# Replacing Residues in a Minibinder for a RelE Toxin

The target is the addiction module toxin RelE, from Bacillota.

Target sequence: MTRAFIQTAEFSRNWDRLGFDDEDLRLLELDIMKHPDKYPVMQGTGGLRKARVALENKGKSGGARVCYVDFVFAETVYLITVFGKKEKANLSKEERNNIKKVIEALKKSLGGE

Starting binder, 77 residues: EEKIIEALLNILAYWNGKPFNEFFKKFKKAKTKKDKEKAFKELFKLFGIDPDKVDLSKFVDIFDEVFEEEEEEEEEQ

Co-folded model of the target and the binder:
Amino acid sequence: MTRAFIQTAEFSRNWDRLGFDDEDLRLLELDIMKHPDKYPVMQGTGGLRKARVALENKGKSGGARVCYVDFVFAETVYLITVFGKKEKANLSKEERNNIKKVIEALKKSLGGE
Amino acid sequence: EEKIIEALLNILAYWNGKPFNEFFKKFKKAKTKKDKEKAFKELFKLFGIDPDKVDLSKFVDIFDEVFEEEEEEEEEQ
């Protein structure tokens, strides 16, 4: 199983800001490819997954959260953003539904239907 | 098409911000296609995207279809 991995500008900036490097990214991408269902979809979002990555090797505690979408039909993972544990509030049901709408719009644009 | 995907990814990357929620509020309340296009225009300005270089009508069509499809799925739950 293979995937293309595409980073948003927001992911790239935050990845660097949190002290992660290209080897850290390679390890994350390998983990996602080996275990495509390991990280749960955030309920109600229609496909936004949240992975925990360690920050202990970067002198920080609490870990980081990577949010991504795996479009199996397109063989592509979009790395949407990454943040520290305290940087983002919990999502409301309405916010999760709004995320679902954007993910569905992405699927339509990628599928050509 | 690449521009549409890139714009949608930018919208998604800011899912936790006030502009994301305000956009959806405006889009859901809009009664005309012109008002829906205005909601996208305001959002794209915040991202630094020139709304005159983007086909706003196409974004409205995509989201209208998505809203219609999701409402059907939710009723079955």

Every structure and every binding outcome below is a computed estimate, not a measurement, and would need confirming at the bench.

1. Would I5W, N16Q and E70F, made together, be a step backward for this binder? The starting design is the first reference. In it, I5 on helix 1 touches the target's S109 and L110, N16 in the loop after that helix touches K88, and E70 on helix 4 forms salt bridges with K100 and K101 and a hydrogen bond to N97. Yes, binding is predicted to worsen, and the reference stays. W5 now meets the target's I6, Y78 and L110, Q16 keeps K88, and F70 lies against K100, K101 and E104. A likely factor is that phenylalanine has no charge to pair with the two lysines, though the three replacements cannot be separated.

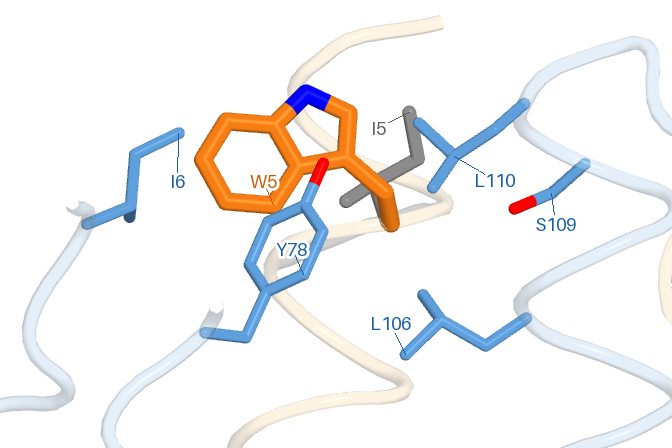
Close-up of I5W, with the old side chain in gray, the new one in orange and the target's I6, Y78, L106, S109 and L110 in blue. The close-ups each come from a single predicted structure, whose polar contacts are dashed; the text goes by what most predictions agree on, which may be fewer bonds.

2. What happens to affinity for the target when L12F, F20Y and E65K are introduced into the binder? In the reference, L12 on helix 1 nestles among the target's I80, I99, V102 and I103. F20 on helix 2 covers N98, I99 and V102, and E65 on helix 4 forms a salt bridge with K108. Affinity is predicted to fall steeply, so the reference is kept. The model no longer settles on a placement for the binder, so no new contacts can be read. One plausible contributor is charge: a lysine at 65 would repel K108 where glutamate attracts it.

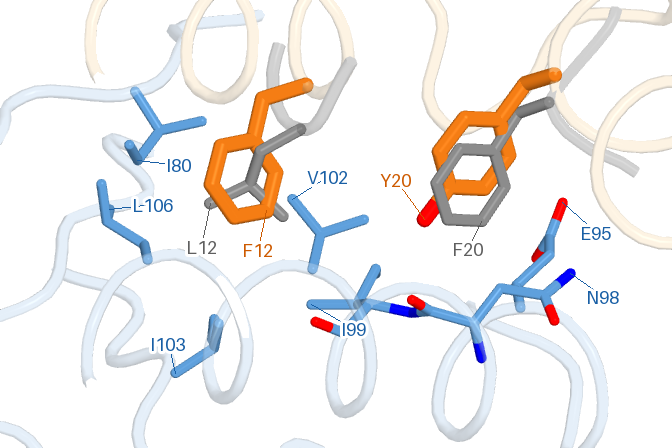
Close-up of L12F and F20Y, with the target's I80, E95, N98, I99, V102, I103 and L106.

3. Would you expect L8G plus F20D to loosen this binder's hold on the target? L8, on helix 1, rests on the target's A105 and L106, while F20, on helix 2, covers N98, I99 and V102. Yes, the hold is predicted to loosen greatly, and the reference does not change. Again the binder has no dependable modelled position. Both replacements remove hydrophobic bulk, and the aspartate adds a charge beside I99 and V102, which probably suits that greasy surface poorly. The step does not show which of the two matters more.

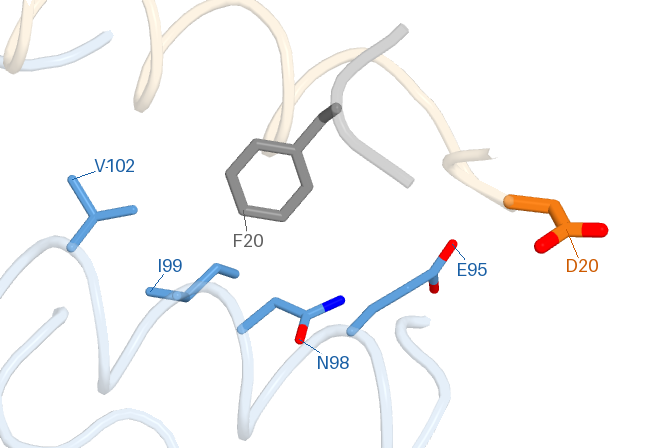
Close-up of F20D, laid onto the earlier design's pose, with the target's E95, N98, I99 and V102.

4. Could you kindly advise me whether L8V, Y14F and E74L together weaken or strengthen the grip of this binder on the target? L8 touches the target's A105 and L106. Y14, also on helix 1, hydrogen-bonds to R13, and E74, near the end of helix 4, only grazes N97. The grip is predicted to weaken severely, and the reference stands. V8 keeps L106 but loses A105, F14 touches E10 instead of bonding to R13, and L74 finds no lasting partner. N16 gains a hydrogen bond to the backbone of A89. The shorter valine may simply reach less of the target, but the other two replacements could share the blame.

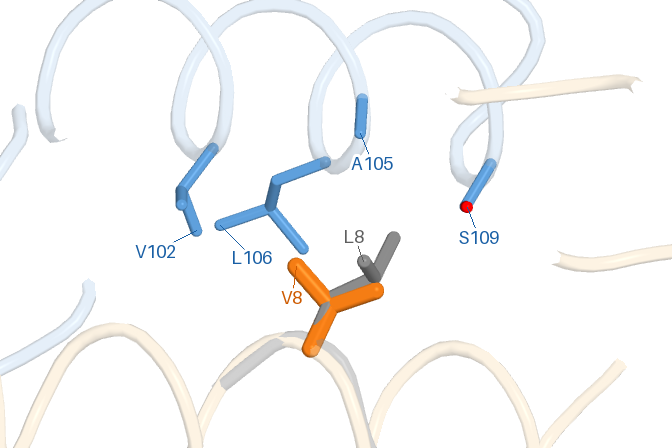
Close-up of L8V, with the target's V102, A105, L106 and S109.

5. Would N10K with K25R be a step backward for this binder? N10 on helix 1 and K25 on helix 2 both lack a steady contact with the target. No, this is a predicted step forward, and the new design becomes the reference. K10 still touches nothing on the target, but R25 forms a salt bridge with the target's E94, and the binder's N21 now lies against E94 too. The opposite charges of R25 and E94 offer a reasonable explanation, although N10K came along and its share is unknown.

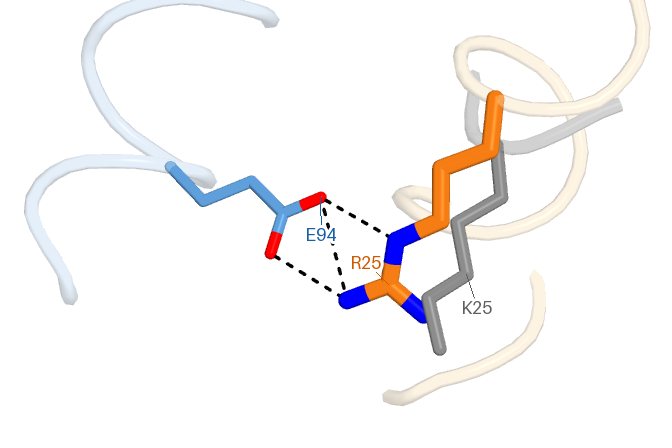
Close-up of K25R, with the target's E94.

6. What happens to affinity when F20I, N21D and R25K are introduced? All three sit on helix 2. In the reference, F20 covers the target's N98, I99 and V102, N21 touches E94 and hydrogen-bonds to N98, and R25 pairs with E94. Affinity is predicted to fall, so the reference is retained. I20 and K25 have no steady contact, and D21 sits close to the target's E95, which carries the same charge. That repulsion probably hurts, but the lost contacts at 20 and 25 may count as well.

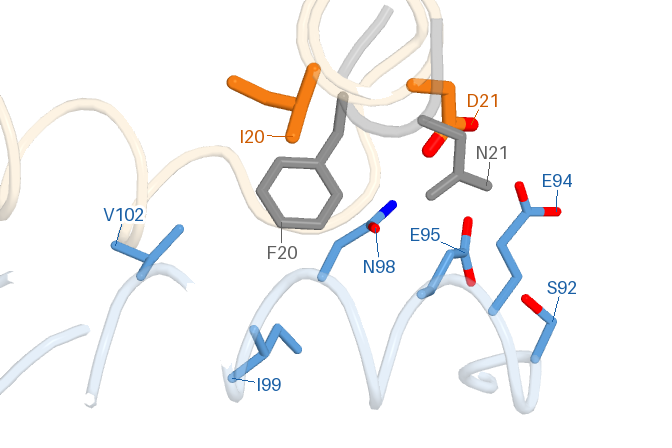
Close-up of N21D and F20I, with the target's S92, E94, E95, N98, I99 and V102.

7. Would you expect E1N, V66I and E75K to loosen this binder's hold? E1, at the very start of the chain, and E75, near its end, touch nothing on the target. V66 on helix 4 lies against K101, E104, A105 and K108. No, the hold is predicted to tighten, and this design becomes the reference. The side chain of N1 hydrogen-bonds to the backbone of the target's S109, I66 keeps all four of V66's neighbors, and K75 stays free of contacts. The slightly larger isoleucine may fill its site better, but the step cannot divide the gain among the three.

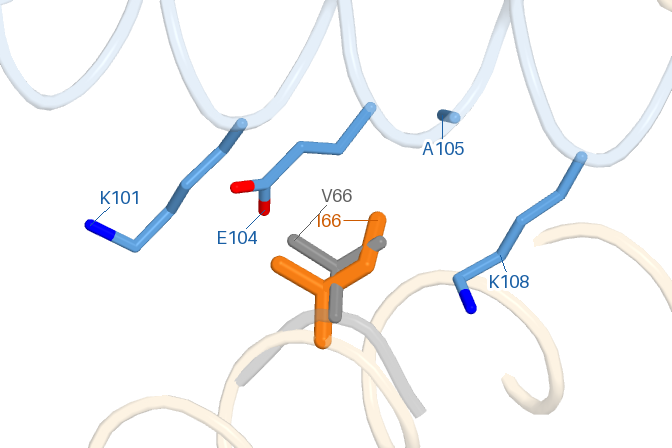
Close-up of V66I, with the target's K101, E104, A105 and K108.

8. Could you kindly advise me whether L8V, K58H and F67Y weaken or strengthen the grip? L8 now touches the target's V102, A105 and L106. On helix 4, K58 has no target contact and F67 covers K101. The grip is predicted to weaken drastically, and the reference is unchanged. V8 loses A105, H58 remains without a contact, and Y67 still covers K101. Elsewhere L12 lets go of I99, N21 trades its contact with E94 for a hydrogen bond to E95, and E70 drops its hydrogen bond to N97. Valine's smaller size fits the loss at A105, but the step does not isolate it.

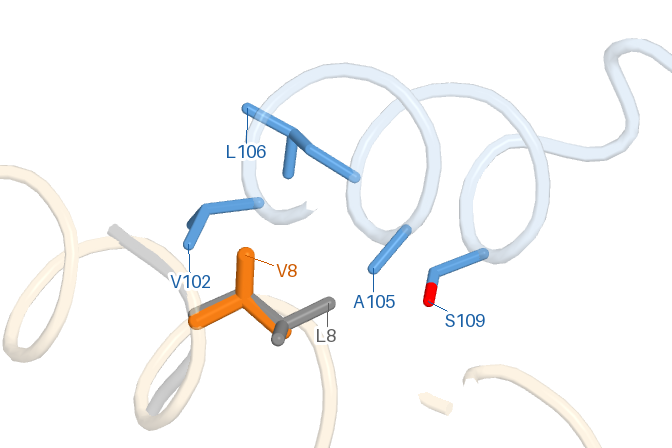
Close-up of L8V, with the target's V102, A105, L106 and S109.

9. Would N16S, on its own, be a step backward? N16, in the loop after helix 1, makes only glancing contact with the target's K88 and E95. Yes, binding is predicted to worsen, and the reference keeps its asparagine. S16 makes equally slight contact, now with L91 and E95. Contacts this faint do not really explain the result.

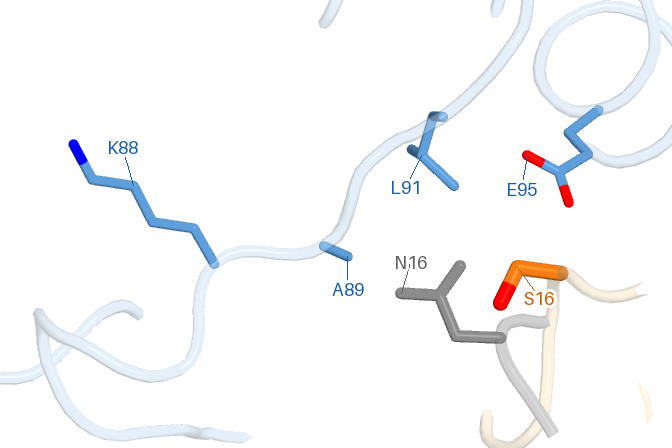
Close-up of N16S, with the target's K88, A89, L91 and E95.

10. What happens to affinity when D64S is introduced alone? D64 is on helix 4 and touches nothing on the target. Affinity is predicted to hold steady, and the reference remains as it was. S64 makes no contact either, and the one change nearby is that W15 now also touches K88. A small effect is unsurprising for a side chain with no target partner.

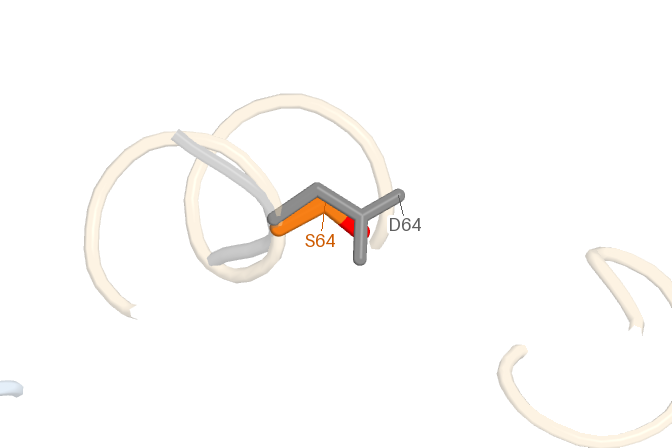
Close-up of D64S, where no target residue is close enough to be drawn.

11. Would you expect E6D, W15F and E74K to loosen the hold? E6 on helix 1 and E74 on helix 4 have no steady target contact. W15, in the loop after helix 1, touches the target's L48, C67, T81, F83, L91 and I99. No, the hold is predicted to tighten, and this design is the new reference. F15 keeps all of those neighbors except F83, while D6 and K74 still touch nothing. N21 shifts from E94 and N98 to E95, K28 forms a salt bridge with E94, and L12 loses I99. Phenylalanine is smaller yet still aromatic and may fit this pocket more easily, though credit cannot be assigned.

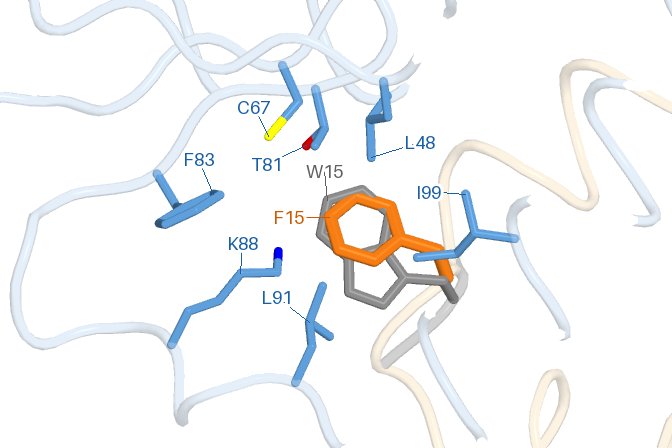
Close-up of W15F, with the target's L48, C67, T81, F83, K88, L91 and I99.

12. Could you kindly advise me whether A13F, F15W and F24Y weaken or strengthen the grip? A13 on helix 1 touches the target's T8 and E10. F15 touches L48, C67, T81, L91 and I99, and F24 on helix 2 covers N98, K101 and V102. The grip is predicted to weaken profoundly, so the reference holds. The model finds no reliable placement, leaving no contacts to compare. Phenylalanine is far bulkier than alanine and may crowd position 13, but that is only one of three candidates.

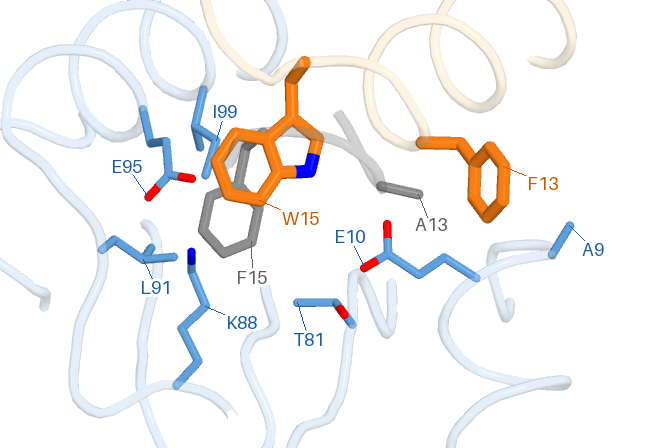
Close-up of F15W and A13F, with the target's A9, E10, T81, K88, L91, E95 and I99.

13. Would I5W, L8T and F67Y together be a step backward? I5 touches the target's S109 and L110, L8 touches A105 and L106, and F67 covers K101. Yes, a very large one by prediction, and the reference stays put. Once more the binder's position cannot be modelled with any certainty. Threonine is smaller and more polar than leucine, so it probably suits A105 and L106 less well, but the step does not separate it from its companions.

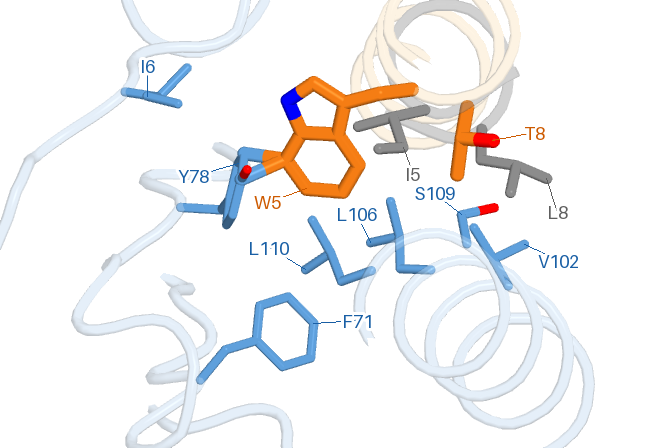
Close-up of I5W and L8T, with the target's I6, F71, Y78, V102, L106, S109 and L110.

14. What happens to affinity when F15M is the only replacement? F15 touches the target's L48, C67, T81, L91 and I99. Affinity is predicted to stay about level, and the reference keeps F15. M15 holds on to L48 and I99 only, while neighboring N16 picks up L91. Methionine is also large and hydrophobic, which may be why the fewer contacts cost so little.

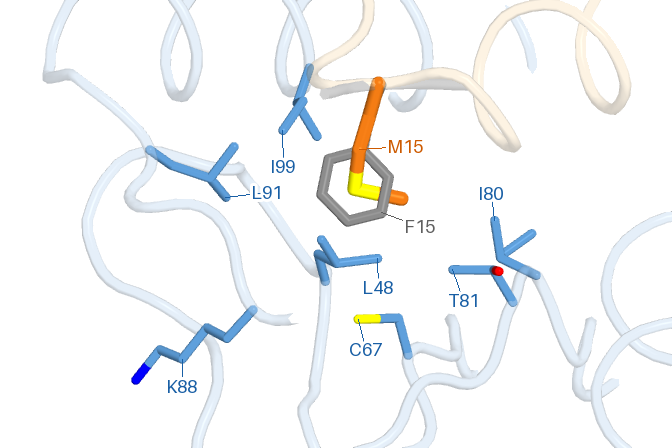
Close-up of F15M, with the target's L48, C67, I80, T81, K88, L91 and I99.

15. Would you expect G17S alone to loosen the hold? G17 is in the loop between helices 1 and 2 and has no steady target contact. No, the hold is predicted to tighten, and S17 enters the reference. S17 itself touches nothing on the target. N21 now hydrogen-bonds to N98 instead of E95, while I11 loses V102 and L12 loses I103. These contacts do not account for the gain.

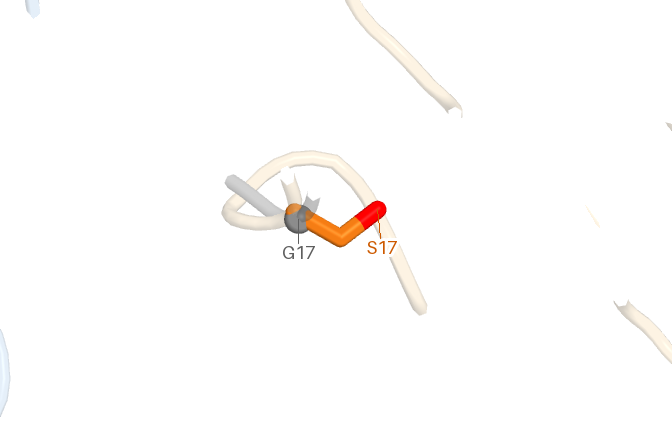
Close-up of G17S, where no target residue is close enough to be drawn.

16. Could you kindly advise me whether L8F, made alone, weakens or strengthens the grip? L8 touches the target's V102, A105 and L106. Neither: the grip is predicted to be essentially unchanged, and the reference keeps its leucine. F8 touches the same three residues. I11 regains V102, L12 regains I103, and Y14 hydrogen-bonds to R13. Both side chains are large and hydrophobic, which fits the similar result.

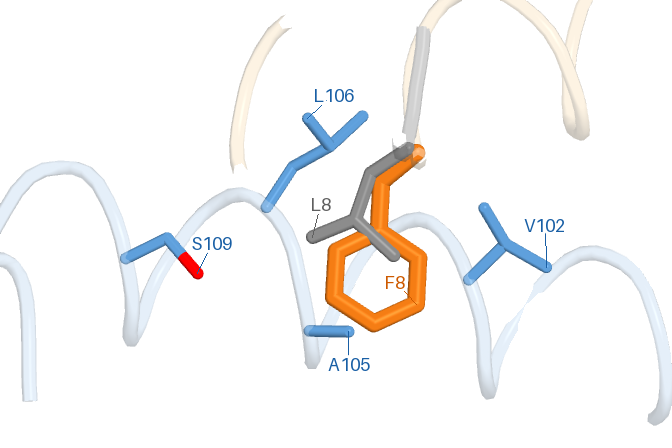
Close-up of L8F, with the target's V102, A105, L106 and S109.

The best design is therefore the reference from step 15. It carries E1N, E6D, N10K, W15F, G17S, K25R, V66I, E74K and E75K, and is predicted to bind far better than the starting binder.

Final binder: NEKIIDALLKILAYFNSKPFNEFFRKFKKAKTKKDKEKAFKELFKLFGIDPDKVDLSKFVDIFDEIFEEEEEEKKEQ

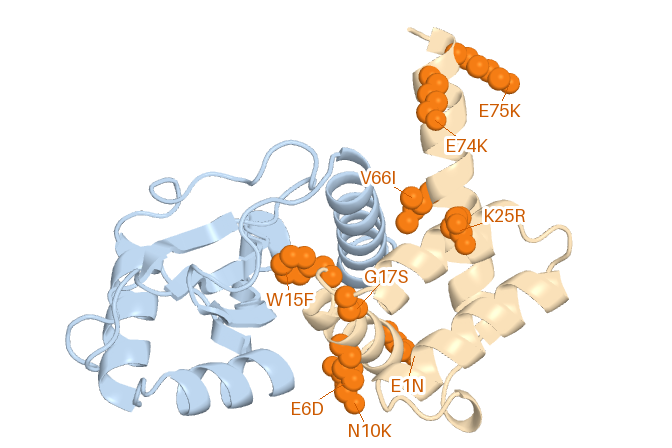
The whole final complex, with the target in pale blue, the binder in pale orange and the side chains that differ from the start as orange spheres.

What does this target want from a binder? Mostly, the predictions favor a hydrophobic face against its helix from E95 to L110. Binder positions 5, 8, 9, 12, 20, 24, 62, 63, 66 and 67 supply it. Position 8 favors a large hydrophobic side chain: phenylalanine alone matches leucine, while glycine, valine and threonine appear only in combinations that fare far worse. Position 20 appears to favor phenylalanine, since tyrosine, aspartate and isoleucine all occur in losing combinations. Position 15 accepts phenylalanine or methionine about equally, and tryptophan looks less suitable, though it was never compared alone.

Around this greasy face, charge should complement the target. Glutamates at 65, 69 and 70 face lysines K108 and K101, so lysine at 65 or an uncharged residue at 70 looks unwise. Near the target's E94 and E95, an acidic residue at 21 is best avoided. Arginine at 25 is a reasonable choice, although its salt bridge with E94 is not among the final design's modelled contacts.

Finally, the loop deserves care even where it touches little. At 16, asparagine is favored over serine, and at 17, serine over glycine, for reasons the contacts leave open.